The target is AcpXL, an acyl carrier protein from Alphaproteobacteria, and the binder is a nanobody. The site spans a helical face, where hydrophobic side chains sit among acidic ones, and an adjoining stretch of loop and strand.

Target sequence: MSSIQDRVIRIIAEQAVLEPSDVTLDSTLEDLGIDSLGLVESIFAIEEAFDISVPFNANEPSESDFDISSVRTIVAGIERLIAEQS

Starting nanobody: EVQLVESGGGLVQAGGSLRLSCAASGFTDAIDSMDWYRQAPGKQRVVVASIYSDGRTLYSNSVKGRFTISRDNAKNTVYLQMNSLKPEDTAVYYCAAIIIDLEAGKLWKYWGQGTQVTVSS

Folding the sequences together gives this model.
């Protein structure tokens, strides 16, 4: 399990008031009880933890908009952004 | 057309203060949060502060206790009050608006053009 994946899962679990072991890659935010504000708070924590920006500037729309449909897609997106912005 | 326009940047001596403004226009969807980011020369753009639609605020550790984010709903404007400024705070400051569509599984982020803040020692 990657260090990035583990850290993202812990942030999401904290927002959901769950243990990290209760969060799976197939979990949706709805499954975890995370609403829009909980997600914004999670993104803030992720951006600060990894020193990245999510997503790219919509004034110059990018085809790489950020997919939040599951924990798996969120983790994959974060891993991609870290690679691109490092 | 969606726009975010930052203002209030400038040159200030260490220990000084500045107040940034971000005027939002053209948004038809509810904005989930308004954030301030900054980008120092040669560095990644990083989050500084967030104000949520319910009024809660978050701050990065580097600015906590020194910066205050606030919102004037009547003017659809978000502010960043920056006190006790340090040379390390020198950056282009960007306003961002975040819209989340959980049903579509999408997150949208809109950026302003940025305003320069320079803190001299």
């Amino acid at each position: 399990m990657s260090s990035i994946q583990d850290r993202v899962i812990r942030i999401i679990a904290e927002q959901a008031v769950l243990e990290p072991s209760d969060v799976t890659l197939d979990s949706t935010l709805e499954d975890l009880g995370i609403d829009s504000l909980g997600l914004v708070e999670s993104i803030f924590a992720i951006e600060e933890a990894f020193d990245i920006s999510v997503p790219f500037n919509a004034n110059e729309p990018s085809e790489s908009d950020f997919d939040i449909s599951s924990v798996r897609t969120i983790v994959a997106g974060i891993e991609r952004l870290i690679a691109e912005q490092s | 057309e969606v726009q975010l326009v930052e203002s209030g940047g400038g040159l200030v001596q260490a220990g000084g203060s500045l107040r940034l403004s971000c005027a939002a226009s053209g948004f038809t969807d509810a904005i989930d949060s308004m954030d301030w980011y900054r980008q120092a020369p040669g560095k990644q753009r990083v989050v500084v502060a967030s104000i949520y639609s319910d009024g809660r605020t978050l701050y990065s550790n580097s600015v906590k206790g020194r910066f205050t984010i606030s919102r004037d709903n009547a003017k659809n404007t978000v502010y960043l009050q920056m006190n006790s400024l340090k040379p390390e705070d020198t950056a282009v400051y960007y306003c961002a608006a975040i819209i989340i569509d959980l049903e579509a599984g999408k997150l949208w982020k809109y950026w302003g053009q940025g305003t320069q803040v320079t803190v001299s020692s």

Structures and binding outcomes here all come from computed models, not measurements. Numbering runs sequentially along each chain, without an antibody scheme. Each trial makes one or more replacements in the current lead, the best design so far, and is compared with it.

Problem: What does Y110F, in the nanobody's CDR3 loop, do to the starting design?

Solution: The modelled interaction stays about the same. Tyr110 rests against target Ala58, and phenylalanine keeps that contact while reaching target Asn59. Binder Trp108 also meets Ala58. The hydroxyl seems dispensable, but the added contacts bring no clear benefit, so the starting design remains the current lead.

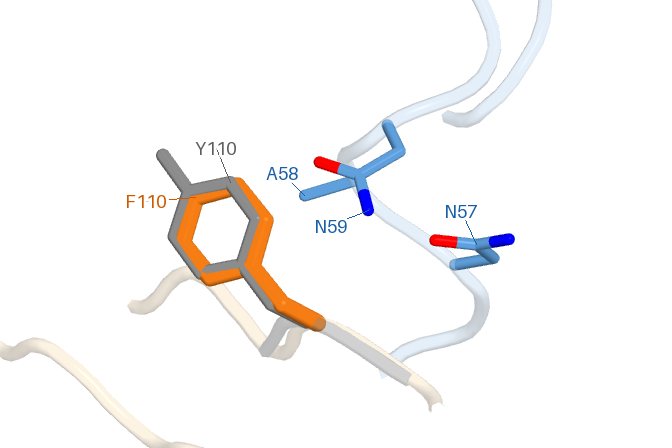
Y110F beside target Asn57, Ala58 and Asn59, with the old side chain in gray, the new one in orange and target residues in blue. Dashes in these pictures mark polar contacts in a single prediction; the description keeps to bonds found in a majority of the models.

Problem: How does Y52V, in CDR2, fare?

Solution: It is predicted to stabilize the complex. Tyr52 lies against target Val40 and Glu41 and hydrogen-bonds to the Glu41 backbone. Valine trades these for target Leu37, while binder Lys109 gains a contact with target Phe56. A compact hydrophobic group may fit this part of the helix more easily than a large ring. Y52V is carried forward.

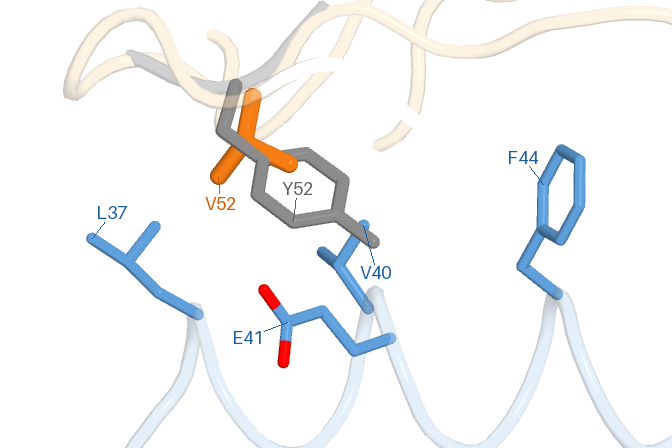
Y52V with target Leu37, Val40, Glu41 and Phe44.

Problem: What happens when S33D in CDR1 is paired with K109R in CDR3?

Solution: The calculation sees little difference, and neither is kept. Aspartate touches target Val40 as serine does. Arginine preserves lysine's contacts with the target: a salt bridge to Glu47, a hydrogen bond to the Val54 backbone and packing against Phe56. Elsewhere, binder Arg56 switches its salt bridge from target Glu41 to target Asp35, among other shifts that may balance out.

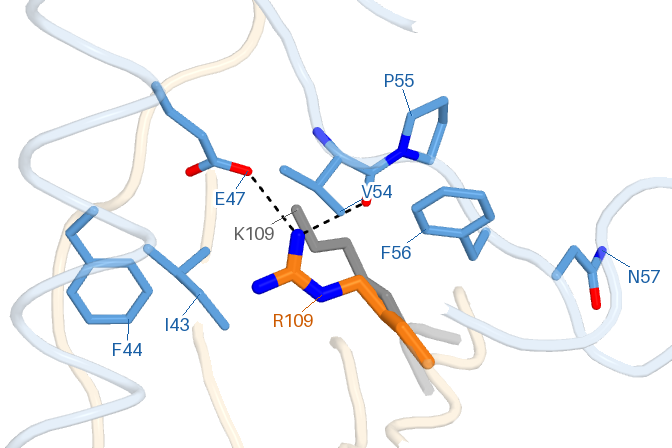
K109R with nearby target residues, including Glu47, Val54 and Phe56.

Problem: How does the design respond to L102N and L107W, both in CDR3?

Solution: It underperforms in silico, so both leucines stay. Asn102 exchanges packing against target Asp35 and Ser36 for a hydrogen bond to Ser36. Trp107 spreads over target Ile43, Val54, Phe66 and Ile68, but loses leucine's backbone hydrogen bond with Phe66. That pairing may matter more than extra hydrophobic contact, although either replacement could be responsible.

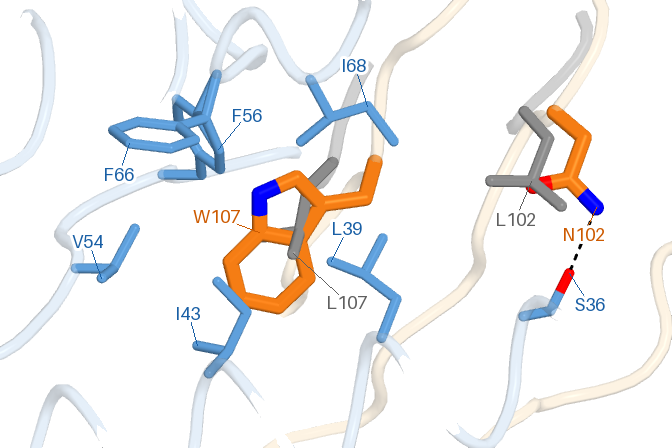
L102N and L107W among target residues including Ser36, Ile43, Phe66 and Ile68.

Problem: Does D101I, in CDR3, change the prediction?

Solution: Predicted binding is essentially unchanged. Asp101 only grazes target Ile68, and isoleucine finds no lasting partner. A hydrophobic side chain presumably has little to offer where nothing buries it. The current lead stands.

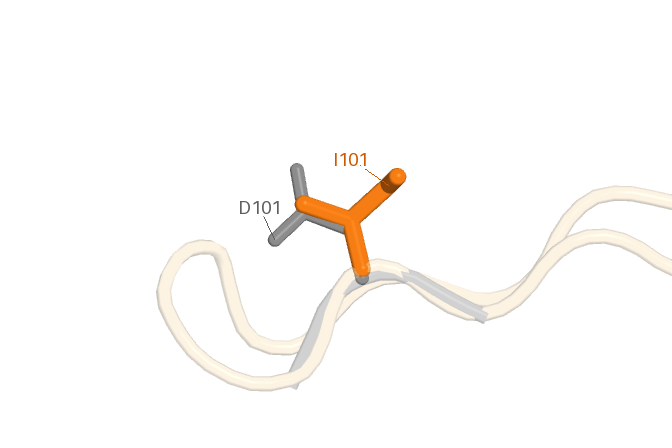
D101I, with no target residue close enough to be drawn.

Problem: What comes of S33I, in CDR1?

Solution: The calculation disfavors it, and it is dropped. Ser33 sits against target Val40, but the isoleucine variant cannot be placed reliably on the target, so its contacts are unknown. Since aspartate is tolerated here alongside K109R, isoleucine's branched bulk is a possible cause.

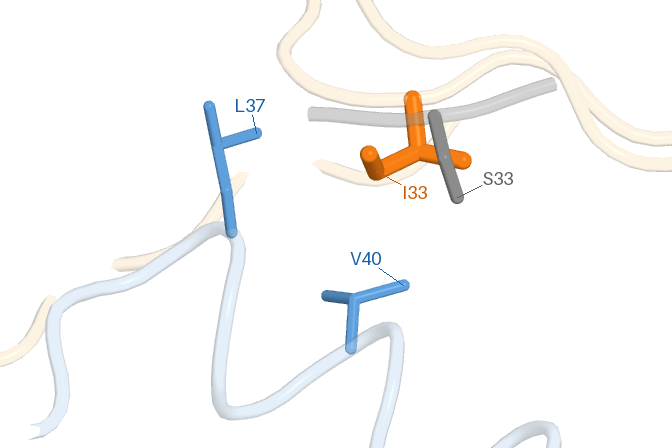
S33I near target Leu37 and Val40.

Problem: What is the effect of R56V and L58K together in CDR2?

Solution: The pair performs on a par with the current lead in silico and is not kept. Val56 gives up arginine's salt bridge and only brushes target Glu41. Lys58 lies against target Glu41 and Phe44, as leucine does. Its flexible carbon chain may substitute for leucine while keeping a positive charge near the acidic helix.

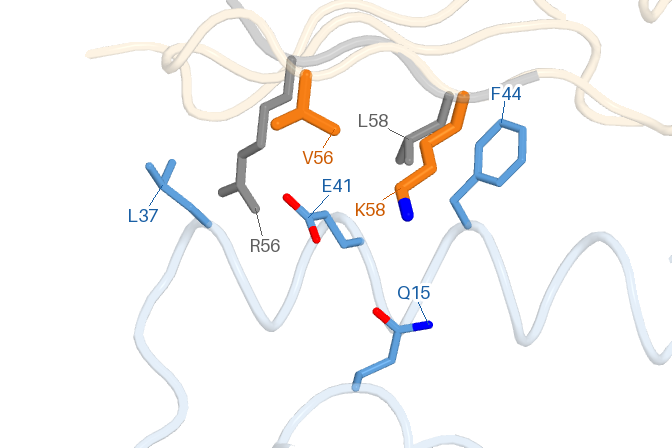
R56V and L58K with target Gln15, Leu37, Glu41 and Phe44.

Problem: How do Y59F in CDR2 and L102I in CDR3 perform?

Solution: Expected affinity hardly moves, and both are set aside. Either ring at binder position 59 merely skims target Phe44 and Glu48. Ile102 keeps leucine's contact with target Ser36 but loses the one with target Asp35. Both replacements largely preserve the original chemistry, which probably explains the tolerance.

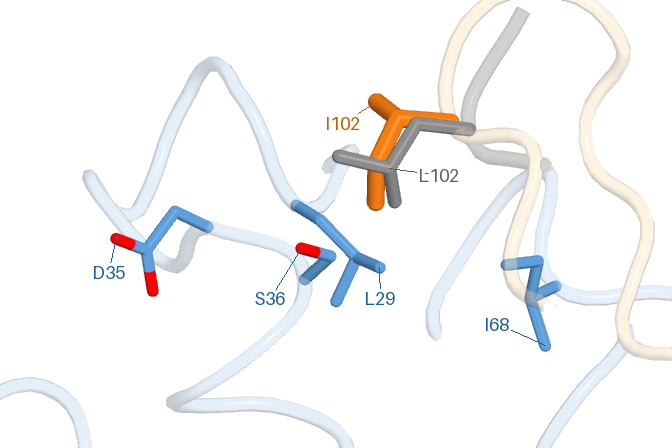
L102I with target Leu29, Asp35, Ser36 and Ile68.

Problem: What about Y59R in CDR2 with K109T in CDR3?

Solution: The modelled complex is about as stable as before. Arg59 stays at the fringe of target Phe44 and Glu48. Thr109 still meets target Phe56 but loses the salt bridge to Glu47 and the hydrogen bond to Val54. The contacts do not explain why these losses cost so little. Neither replacement is kept.

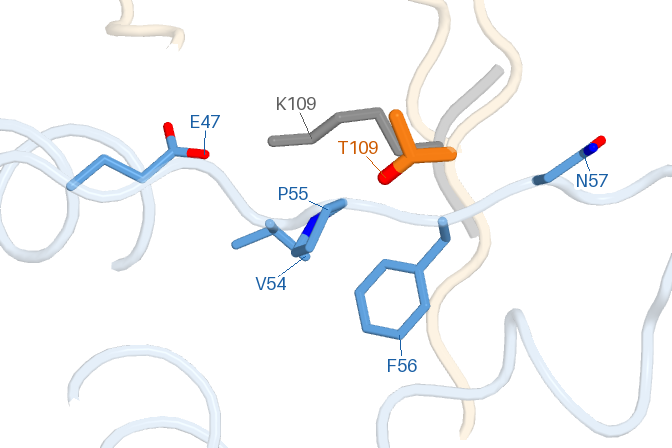
K109T with target Glu47, Val54, Pro55, Phe56 and Asn57.

Problem: How does Y110F behave now that the binder carries Val52?

Solution: Again the calculation has no clear preference. Tyr110 now makes only glancing contact with target Asn57 and Ala58, while phenylalanine settles against Ala58. So small a hydrophobic contact may contribute little, and tyrosine stays.

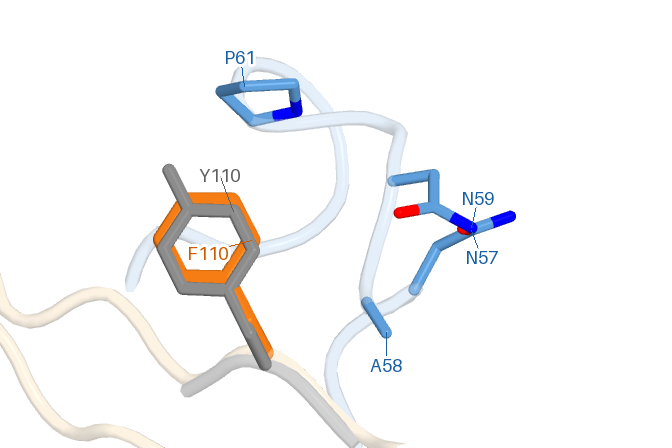
Y110F with target Asn57, Ala58, Asn59 and Pro61.

Problem: What does D54I do in CDR2?

Solution: It leaves the modelled interaction much as it was. Both side chains touch target Leu37. Binder Val52 gains target Val40, while binder Lys109 loses target Phe56. Isoleucine looks like a natural partner for leucine, but the match brings no evident advantage, and Asp54 remains.

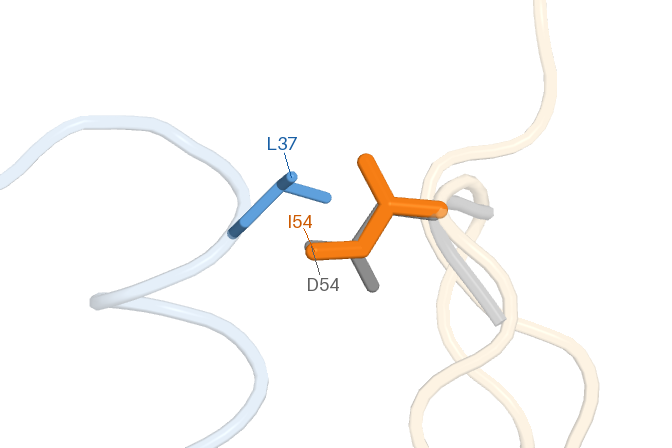
D54I beside target Leu37.

Problem: What follows from combining R56I in CDR2 with W108Q in CDR3?

Solution: The modelled interaction gets much stronger, and this becomes the current lead. Ile56 loses the salt bridge to target Glu41 and scarcely reaches that residue. Where Trp108 only brushes target Asp65, Gln108 hydrogen-bonds to target Glu63. Binder Arg45 now meets target Phe56, and binder Leu107 and Lys109 meet target Pro55, with Lys109 leaving Phe56.

A smaller, polar side chain plausibly suits this acidic strand and lets CDR3 settle against the neighboring target loop. Neither replacement is tested alone, however, so the credit belongs to the pair.

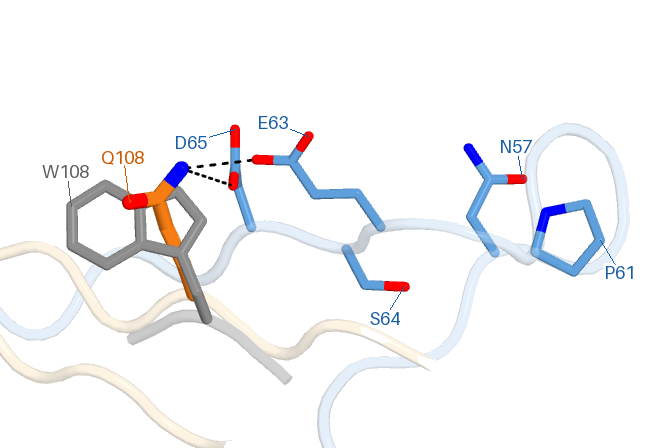
W108Q with target Asn57, Pro61, Glu63, Ser64 and Asp65.

Problem: How does this design take to D54Y, in CDR2?

Solution: The replacement is expected to reduce affinity sharply and is discarded. Asp54 touches target Leu37, whereas tyrosine has no consistent partner. Some contacts appear elsewhere, but binder Arg45 loses target Phe56, and binder Leu107 and Lys109 lose target Pro55. Given the earlier tolerance of isoleucine, the large ring may be shifting the binder, with the lost charge mattering less.

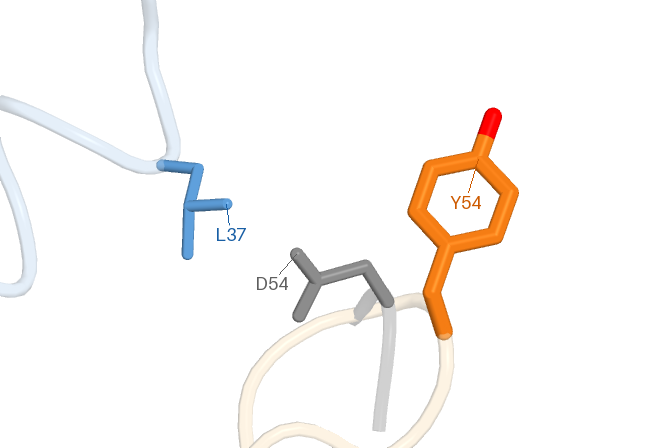
D54Y beside target Leu37.

Problem: And what does I56Y, in the same loop, do?

Solution: Predicted stability holds about level. Tyrosine lies against target Leu37 and Glu41 and hydrogen-bonds to the latter, which isoleucine hardly reaches. Meanwhile, binder Val52 gains target Val40 and binder Asp54 loses target Leu37. Position 56 appears permissive, with more contact giving no clear return. Ile56 stays.

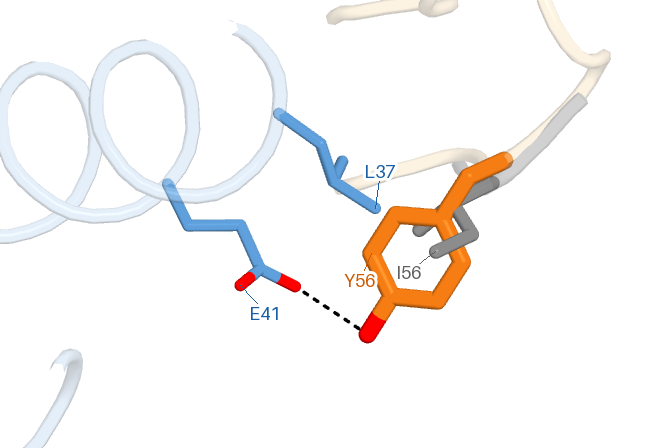
I56Y with target Leu37 and Glu41.

Problem: What is the result of D101L and K109L together in CDR3?

Solution: They are predicted to destabilize the complex greatly and are not adopted. Leu101 loses aspartate's faint contact with target Ile68. Leu109 still touches target Pro55, but the Glu47 salt bridge and the hydrogen bonds to the target's Val54 and Ser64 backbones disappear. Binder Trp111 also loses its backbone bond with target Ser62.

Disruption of this polar network is a plausible cause. Still, D101I and K109T are tolerated in earlier trials, so the cost may depend on leucine itself or on how CDR3 now sits.

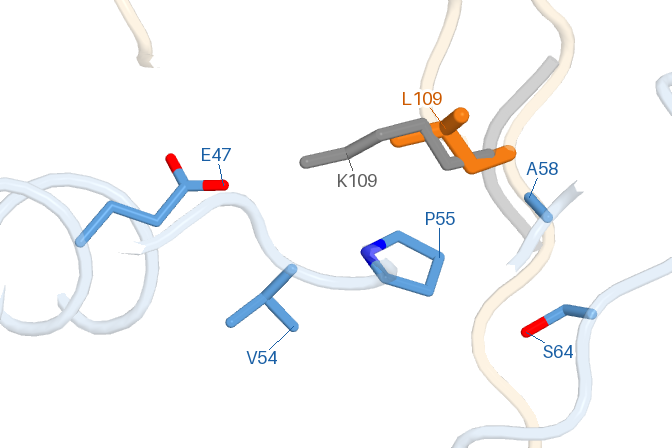
K109L with target Glu47, Val54, Pro55, Ala58 and Ser64.

Problem: How does I100L, in CDR3, compare with the current lead?

Solution: It underperforms by a wide margin in silico, so Ile100 is retained. Leucine keeps isoleucine's contacts with target Ser36 and Leu39 and adds Val40. Binder Leu102 shifts from target Leu29 to Ser36, and binder Leu107 gains target Ile43. These changes do not readily explain so large a drop, though isoleucine's branching near the backbone may help shape the loop.

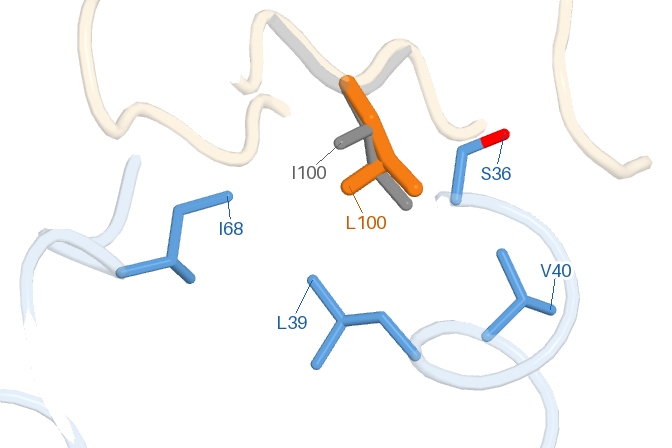
I100L with target Ser36, Leu39, Val40 and Ile68.

Problem: What does the calculation make of L58F, in CDR2?

Solution: It is strongly disfavored, and Leu58 stays. Phenylalanine touches target Glu41 and Phe44 just as leucine does, but distant contacts rearrange. CDR3 gains contacts with target Ala58 and Asp65, while binder Arg45 loses target Phe56, binder Leu107 loses target Pro55, and binder Lys109 loses its backbone bond with target Ser64. The rigid ring may nudge the whole binder in a way that flexible lysine, tolerated earlier, does not.

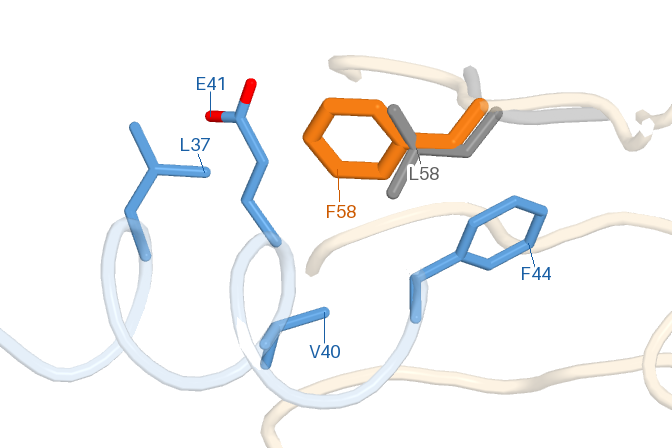
L58F with target Leu37, Val40, Glu41 and Phe44.

The best design overall carries Y52V, R56I and W108Q. It far outperforms the starting nanobody in silico, and its interface is predicted with confidence.

Final sequence: EVQLVESGGGLVQAGGSLRLSCAASGFTDAIDSMDWYRQAPGKQRVVVASIVSDGITLYSNSVKGRFTISRDNAKNTVYLQMNSLKPEDTAVYYCAAIIIDLEAGKLQKYWGQGTQVTVSS

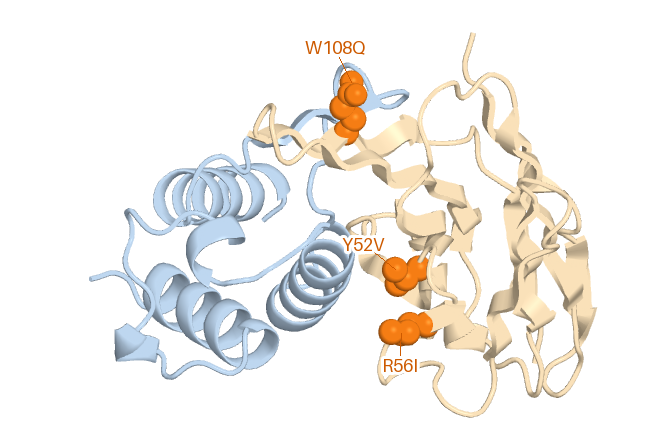
The final complex, with the target in pale blue, the binder in pale orange and the side chains changed by Y52V, R56I and W108Q as orange spheres.

On the target's helical face, the predictions favor modestly sized aliphatic side chains: binder Val52 against target Leu37, Leu58 against target Glu41 and Phe44, and Ile100 against target Ser36 and Leu39. The framework contributes too, with binder Tyr37 hydrogen-bonding to target Glu47 and binder Val47 covering target Phe44.

Along the target's loop and strand, they favor backbone pairing from binder Gly105, Leu107, Lys109 and Trp111 to target Ile68, Phe66, Ser64 and Ser62, respectively, together with packing around target Pro55 and Phe56. In the preferred design, polar side chains answer the acidic residues: binder Lys106 meets target Asp65, Lys109 meets target Glu47, and Gln108, introduced with Ile56, meets target Glu63.

Binder positions 56, 59 and 110 appear to allow some variety. The predictions argue against aromatic rings at 52, 54 and 58, isoleucine at 33, leucine at 100, and the pairs L102N with L107W and D101L with K109L. Overall, they favor side chains that fit while preserving the backbone pairing over those that simply touch more of the target.